The starting design is an antibody Fv that lies across several strands and loops of the protease inhibitor Inh from Terriglobia. All structures and binding effects described here come from computation, not from experiment.

Target: MKTALTLFAITVLPAAAADISGSWKLDGHLENVQIHRVCTLQQTDHKLSGKCKNATDEVVLAGEVDGNNVVWKYEVTYDGSKLTLTFNGTLESATVKGSIETPGAKGDFTATKQ

Starting design: VH: EVQLVESGGGLVQPGGSLRLSCAASGFTSKLYVIHWVRQAPGKGLEWIGEILRVSGAVNVHEKFKDRFTISVDKAKNSAYLQMNSLRAEDTAVYYCTRREIYDSPLEMDDVWGQGTLVTVSS VL: DIQLTQSPSSLSASVGDRVTITCRASESIYSQLREFLQWYQQKPGKAPKLLIYAASYLQSGVPSRFSGSGSGTDFTLTISSLQPEDFATYYCQQSLYGVTFGQGTKLEIK

This is the structural model for those sequences.
Amino acid sequence: MKTALTLFAITVLPAAAADISGSWKLDGHLENVQIHRVCTLQQTDHKLSGKCKNATDEVVLAGEVDGNNVVWKYEVTYDGSKLTLTFNGTLESATVKGSIETPGAKGDFTATKQ
Amino acid sequence: EVQLVESGGGLVQPGGSLRLSCAASGFTSKLYVIHWVRQAPGKGLEWIGEILRVSGAVNVHEKFKDRFTISVDKAKNSAYLQMNSLRAEDTAVYYCTRREIYDSPLEMDDVWGQGTLVTVSS
Amino acid sequence: DIQLTQSPSSLSASVGDRVTITCRASESIYSQLREFLQWYQQKPGKAPKLLIYAASYLQSGVPSRFSGSGSGTDFTLTISSLQPEDFATYYCQQSLYGVTFGQGTKLEIK
């Protein structure tokens, strides 16, 4: 009577690659300035592209995704001057939370998938 | 109550220098742009340049770049227009104006000072 | 530089009249779904006062007889029923590529 022991190798599946594609509600602040936009994001491999808009303007977003780490930038034109906002966040479920950075100012944000 | 006050105007000889000050009070934001605008007697408005307070980035119109510089003193909540090699055509009322940077789409906070007169005459 | 050309350079009108002032930009000042065009009123001896921003948005505290319209390169300020206090010079301003003002339109009330 031979009992065959079948070894199940525990395959550690890589965490599903973050797929941030879709529509996201961006809420945050930079100093005392409130930021409220809807961002439509598209992820291809590690690259992120998209657009973020509010009631009066729309900006082009570009960035990268590495696991659950998400970084993107967009540029606001103001009185002929330009201000680049950099968003560094961590994806957890349907939420990205993190910091906003510009030269000389910092803030925080939360993006929630819709 | 928000307020901008220009100072430093006066009479100066051609070739001279003058520094104008723009003192702000009552504002709470660090995200704003200061513009300098001038108006010669009986003439229209002419933009000189701007400074983005948060980064210190300056944009001066090509017409003035070689003679005029713009700076900010964050501690004193003040902006400055340094004018060198002054000419008769620089005679004008000089305004500072401040625009708050908003992500809110339906507001433009636009505050002007009263102006300071610069007279360039022999 | 973007040139802003206002028309007319001056006009005279009666109280109650409808007045139209135009501003033409040498190239489009529309970007990011926004028109970078403002209208200012300036009375003698006073600093300019913002009337209209983003081509068509009325600044708080400005009477509703003032309105703005247009897009791209062609813009209009309208005063629907002139009042005695509307005697002033009016300027358009673009703020997309640096800042430029129009040459002004002087409005005289009879």

Heavy-chain residues carry the prefix H:, light-chain residues L:, and target residues none. Numbering is sequential along each chain and follows no antibody scheme.

The target's D79 is held by a salt bridge from H:R99 and a hydrogen bond from H:H35, while H:I101 rests against neighbouring Y78. H:D103 pairs with R37 and hydrogen-bonds to H36 and N54. H:L31 covers L30 and V33, H:L52 meets L83, and the light chain's CDR-L1 lies along D57, E58 and T77. Each design is compared with the reference, the best design so far, which is initially the starting one.

Problem: Do H:S55->D and H:L106->E undermine what the reference already does well?

Solution: Yes, binding is predicted to weaken. H:S55 only grazes P103, and H:L106 only grazes T56. With both made acidic, the complex can no longer be modelled reliably. Extra negative charge may suit this acid-rich surface poorly, but neither edit is tested alone.

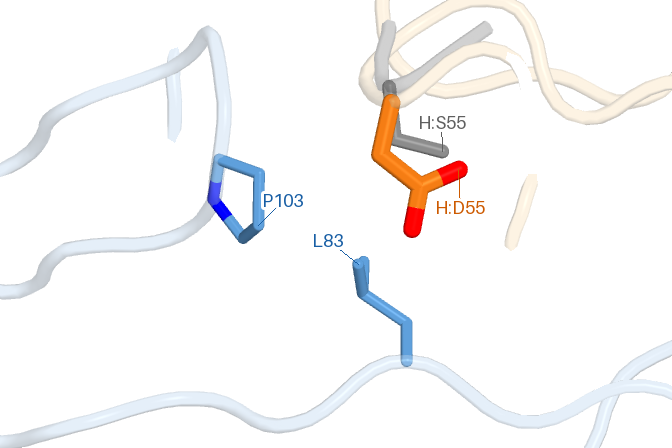
H:S55->D near L83 and P103, with the old side chain gray, the new one orange and target residues blue. Dashes in these pictures mark polar contacts in a single prediction; only those that persist from model to model count as bonds in the text.

Problem: What happens to binding when the binder carries H:L31->F and H:G56->L?

Solution: Predicted binding improves. In CDR-H1, H:F31 keeps the leucine's contacts with L30 and V33 and also reaches E31 and A105. Nearby, H:K30 gains a hydrogen bond to the G104 backbone, and H:V54 shifts from A105 to L83. Position H:56 has no lasting target contact either way, so the larger ring filling a hydrophobic patch is the likelier cause. This design becomes the reference.

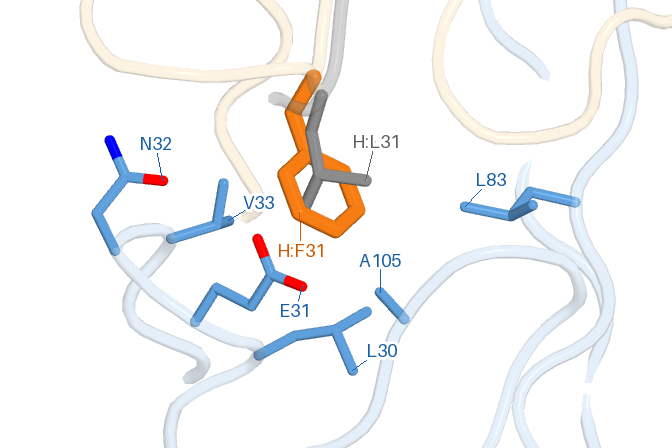
H:L31->F among L30, E31, V33 and A105.

Problem: Say we introduce H:L52->I and L:Y57->S. Gain, loss, or no real change?

Solution: A predicted loss. H:L52 in CDR-H2 lies against S81 and L83, whereas isoleucine, which branches closer to the backbone, reaches only S81. The small L:S57 also gives up the tyrosine's contact with T56. Either gap could outweigh the new contact between H:K30 and E31, and the reference stands.

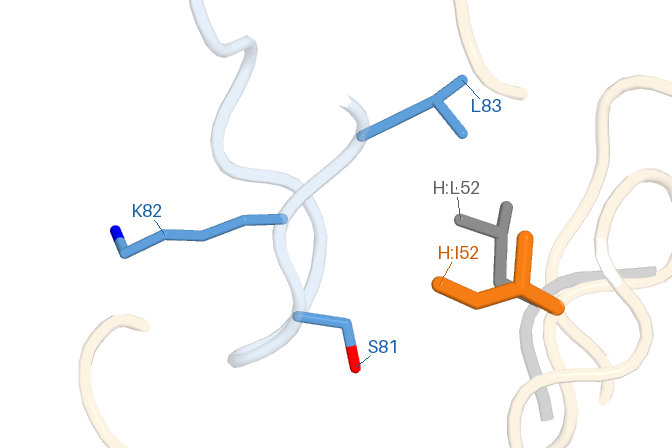
H:L52->I beside S81, K82 and L83.

Problem: The variant with H:F31->K and H:Y102->M binds about as well as the reference. True or false?

Solution: False; it is predicted to bind far worse, and no dependable pose emerges. Lysine puts a charge where the ring covered L30, V33 and A105, while methionine replaces a tyrosine that only brushed V33 and Y78. Losing the hydrophobic cover seems the bigger cost, though the two are not separated.

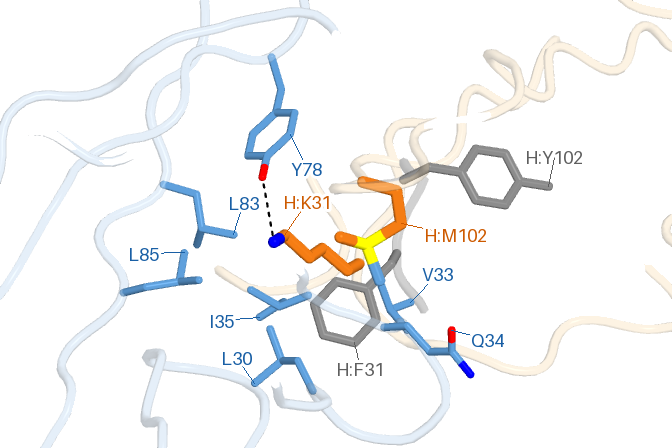
H:F31->K and H:Y102->M near L30, V33, I35 and Y78.

Problem: Do H:L52->N and H:L106->W undermine the reference's hold on the target?

Solution: Yes, and the predicted loss is large. H:N52 hydrogen-bonds to S81 but leaves L83, and both H:K30 and H:V54 let go of G104. H:W106 settles against T56, where the leucine merely skimmed A55. A polar bond seems a poor exchange for hydrophobic contact at H:52, although the bulky tryptophan may share the blame.

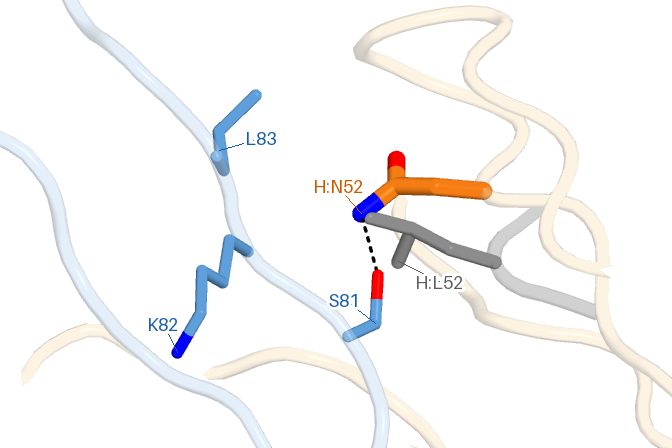
H:L52->N next to S81, K82 and L83.

Problem: What happens to binding with L:R34->Y and L:G98->D?

Solution: It probably stays level. L:R34 makes only glancing contact with T56, D57 and T77, and tyrosine does the same with T56 and D57. L:G98 is just within reach of D79, and aspartate there has no steady partner. Both positions appear peripheral, and the edits are not kept.

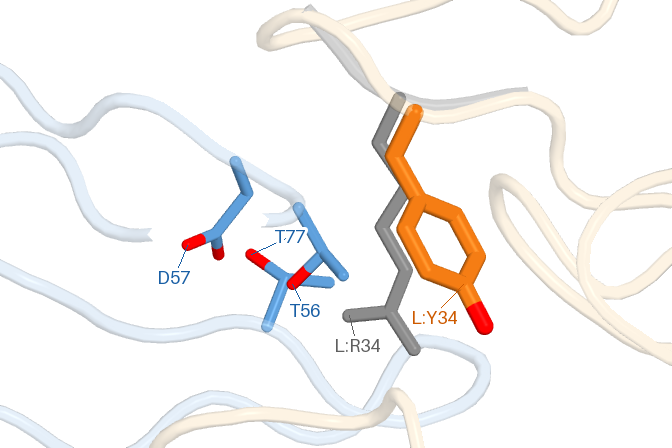
L:R34->Y near T56, D57 and T77.

Problem: Say we combine H:L52->N with H:Y102->I. Gain, loss, or no real change?

Solution: A large predicted loss, with no trustworthy placement on the target. The leucine that met S81 and L83 is gone, as is the tyrosine bordering V33 and Y78. Asparagine at H:52 has now fared badly with different partner edits, which strengthens the suspicion that this site needs a hydrophobic side chain.

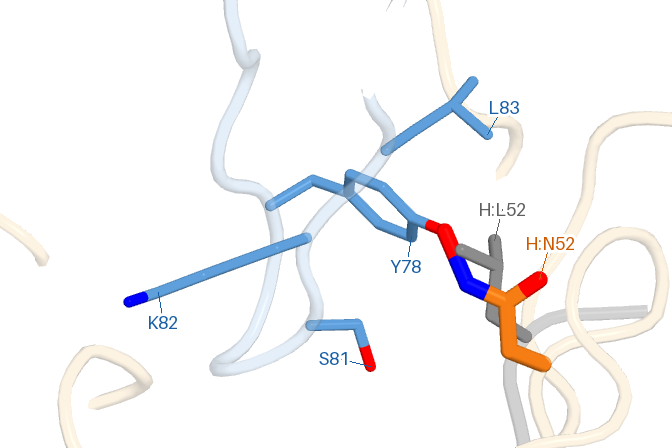
H:L52->N with Y78, S81, K82 and L83.

Problem: The variant with H:D103->E and L:S95->D matches the reference in binding. True or false?

Solution: False; it is expected to bind worse. In CDR-H3, the longer H:E103 keeps the R37 salt bridge and the backbone bond to N54, and now touches Q34, but loses the hydrogen bond to the H36 backbone. L:D95 still contacts D79, now setting acid against acid. The lost bond and the repulsion are both plausible costs.

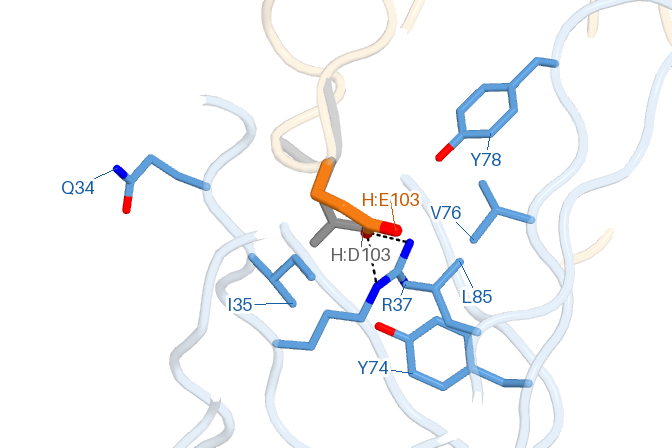
H:D103->E beside Q34, I35 and R37.

Problem: Do H:F31->T and H:L52->A undermine what the reference does well?

Solution: Yes, severely by prediction, and the binder finds no reliable pose. Both edits shrink hydrophobic side chains, one covering L30, V33 and A105, the other reaching L83. Threonine and alanine are probably too short to span those gaps.

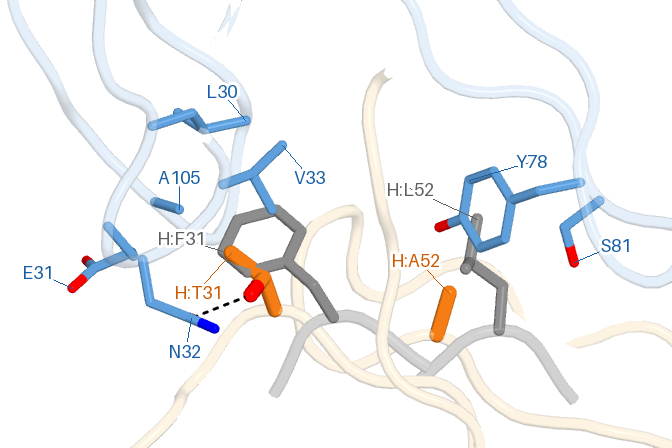
H:F31->T and H:L52->A near L30, V33, S81 and A105.

Problem: What happens to binding when the binder carries H:F31->I and H:I101->L?

Solution: It probably deteriorates. H:I31 still touches L30, E31 and V33 but misses A105, which H:V54 picks up. H:K30 loses its salt bridge to E31 and its bond to G104. Since H:L101 meets Y78 just as isoleucine did, the changes point toward H:31, where a ring seems to serve better than a smaller hydrophobic group.

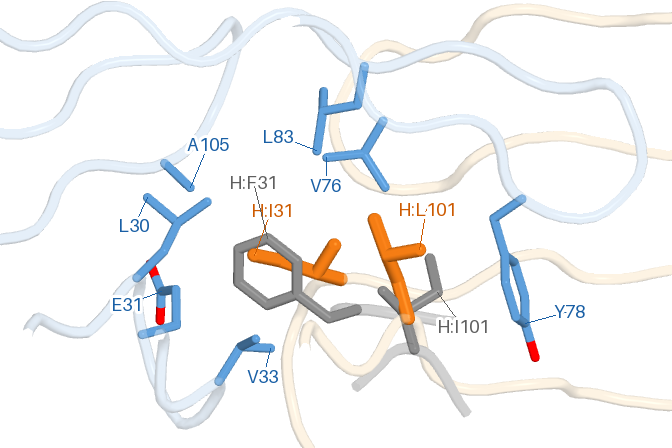
H:F31->I and H:I101->L among L30, V33, Y78 and A105.

Problem: Say we engineer in H:L52->E and L:L33->W. Gain, loss, or no real change?

Solution: A large predicted loss, leaving the pose uncertain. Glutamate brings a charge to the site where leucine met L83. Tryptophan may crowd D57 and E58, which L:L33 lay against. The result fits the earlier losses at H:52, so it says little about tryptophan alone.

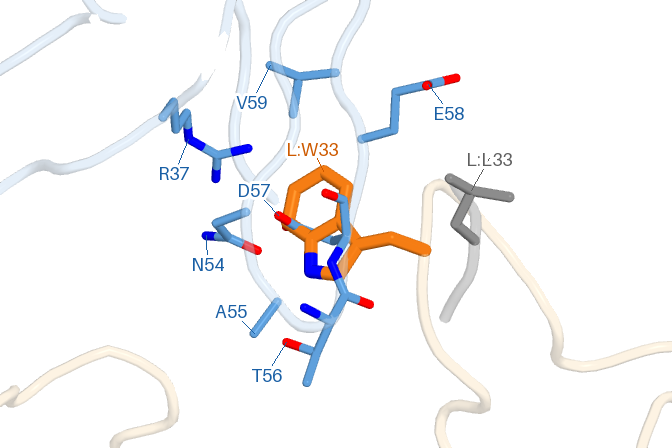
L:L33->W laid onto the earlier design's pose, near T56, D57, E58 and V59.

Problem: The variant with H:P105->L and L:Y57->R binds about as well as the reference. True or false?

Solution: False; it is predicted to bind better. H:P105 hardly reaches T56, but leucine lies against it and forms a backbone hydrogen bond to it. Proline lacks a backbone NH and restricts the loop, so replacing it may allow that bond. L:R57 touches T56 less than tyrosine did, and H:H35 loses its bond to D79. The new contacts suggest CDR-H3 as the source of the gain, and both edits enter the reference.

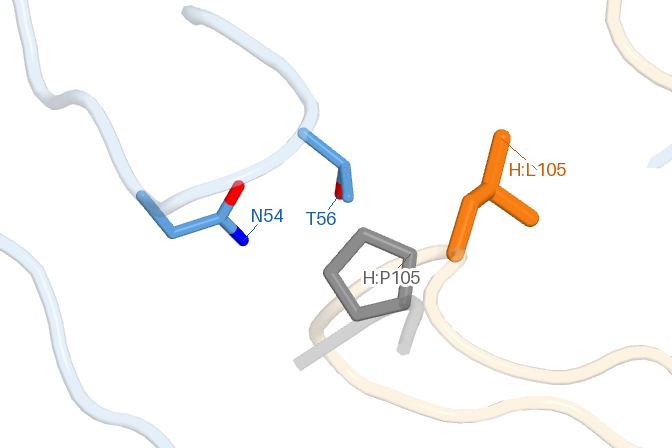
H:P105->L beside N54 and T56.

Problem: Do H:I34->L and H:L105->Y undermine what the reference does well?

Solution: No, they are predicted to build on it. H:Y105 keeps the same contact and backbone bond with T56, and H:34 stays off the target, so the edited residues' contacts do not explain the gain. Elsewhere, H:V33 meets Y78, H:H35 regains its bond to D79, and H:E50 bonds to the G80 backbone as L:S95 lets go of it. A small resettling of the interface may be responsible. Both edits carry forward.

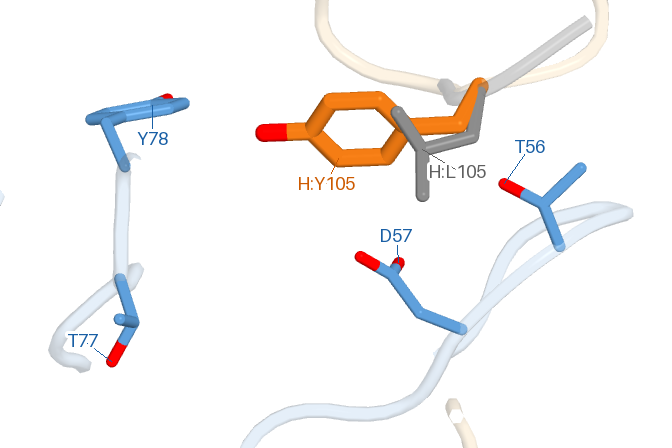
H:L105->Y with T56, D57, T77 and Y78.

Problem: What happens to binding with H:E50->H and L:L33->H?

Solution: Predicted binding improves. H:E50 hydrogen-bonds to G80 and S81 but sits close to the like-charged D79. Histidine gives up those bonds and rests against both residues without the negative charge. L:H33 keeps the leucine's contact with E58 and adds a hydrogen bond to it. H:S29 also gains a bond to N32, and L:Q32 one to D57, while H:N59 loses its bond to G80. Relieved repulsion and better polar pairing may both help, and this becomes the reference.

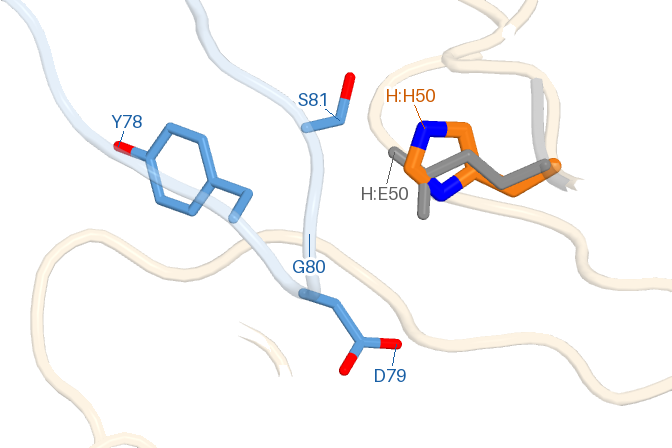
H:E50->H next to D79, G80 and S81.

Problem: Say we introduce H:S29->N and H:H35->Y. Gain, loss, or no real change?

Solution: A large predicted loss. H:N29 touches N32 but lacks the serine's hydrogen bond. H:Y35 still bonds to D79, yet H:V33 parts from D79, and H:H50 from G80 and S81. The larger ring may push this loop away, a cost that new contacts from H:Y105 to N54 and L:S95 to D79 do not offset. The reference stands.

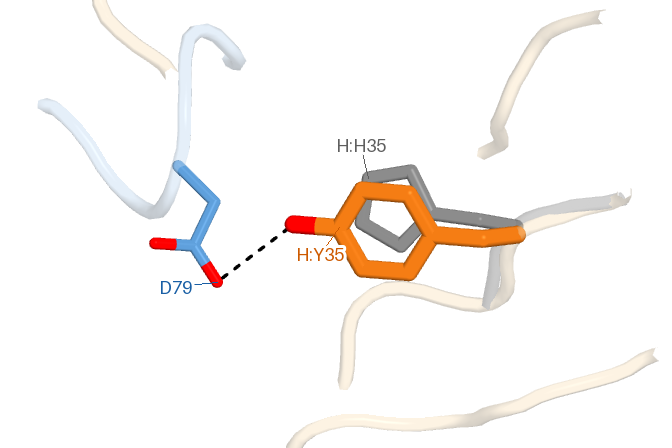
H:H35->Y beside D79.

The best design overall carries H:L31->F, H:I34->L, H:E50->H, H:G56->L, H:P105->Y, L:L33->H and L:Y57->R. Its interface is modelled with confidence, and it is predicted to bind far better than the starting design.

Final design: VH: EVQLVESGGGLVQPGGSLRLSCAASGFTSKFYVLHWVRQAPGKGLEWIGHILRVSLAVNVHEKFKDRFTISVDKAKNSAYLQMNSLRAEDTAVYYCTRREIYDSYLEMDDVWGQGTLVTVSS VL: DIQLTQSPSSLSASVGDRVTITCRASESIYSQHREFLQWYQQKPGKAPKLLIYAASRLQSGVPSRFSGSGSGTDFTLTISSLQPEDFATYYCQQSLYGVTFGQGTKLEIK

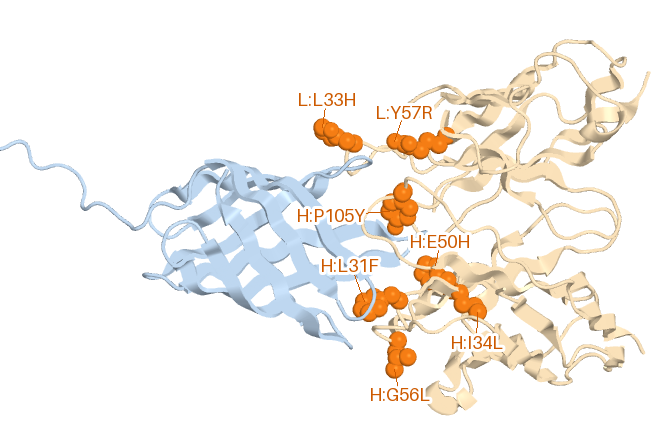
The whole final complex, with the target pale blue, the binder pale orange and side chains that differ from the start as orange spheres.

Because every design changes two residues, preferences at single positions are inferences. The predictions favor an aromatic ring at H:31 over L30, V33 and A105, and leucine at H:52 reaching L83. Around D79 they favor H:R99 for the salt bridge, H:H35 for the hydrogen bond and a non-acidic residue such as histidine at H:50, with hydrophobic H:I101 against Y78. They also favor aspartate at H:103 facing R37 and H36, tyrosine in place of proline at H:105 by T56, and hydrogen-bonding side chains at L:33 for E58 and H:29 for N32. They count against acids near D79, against smaller, polar or charged replacements at H:31 and H:52, and against extra bulk at H:35.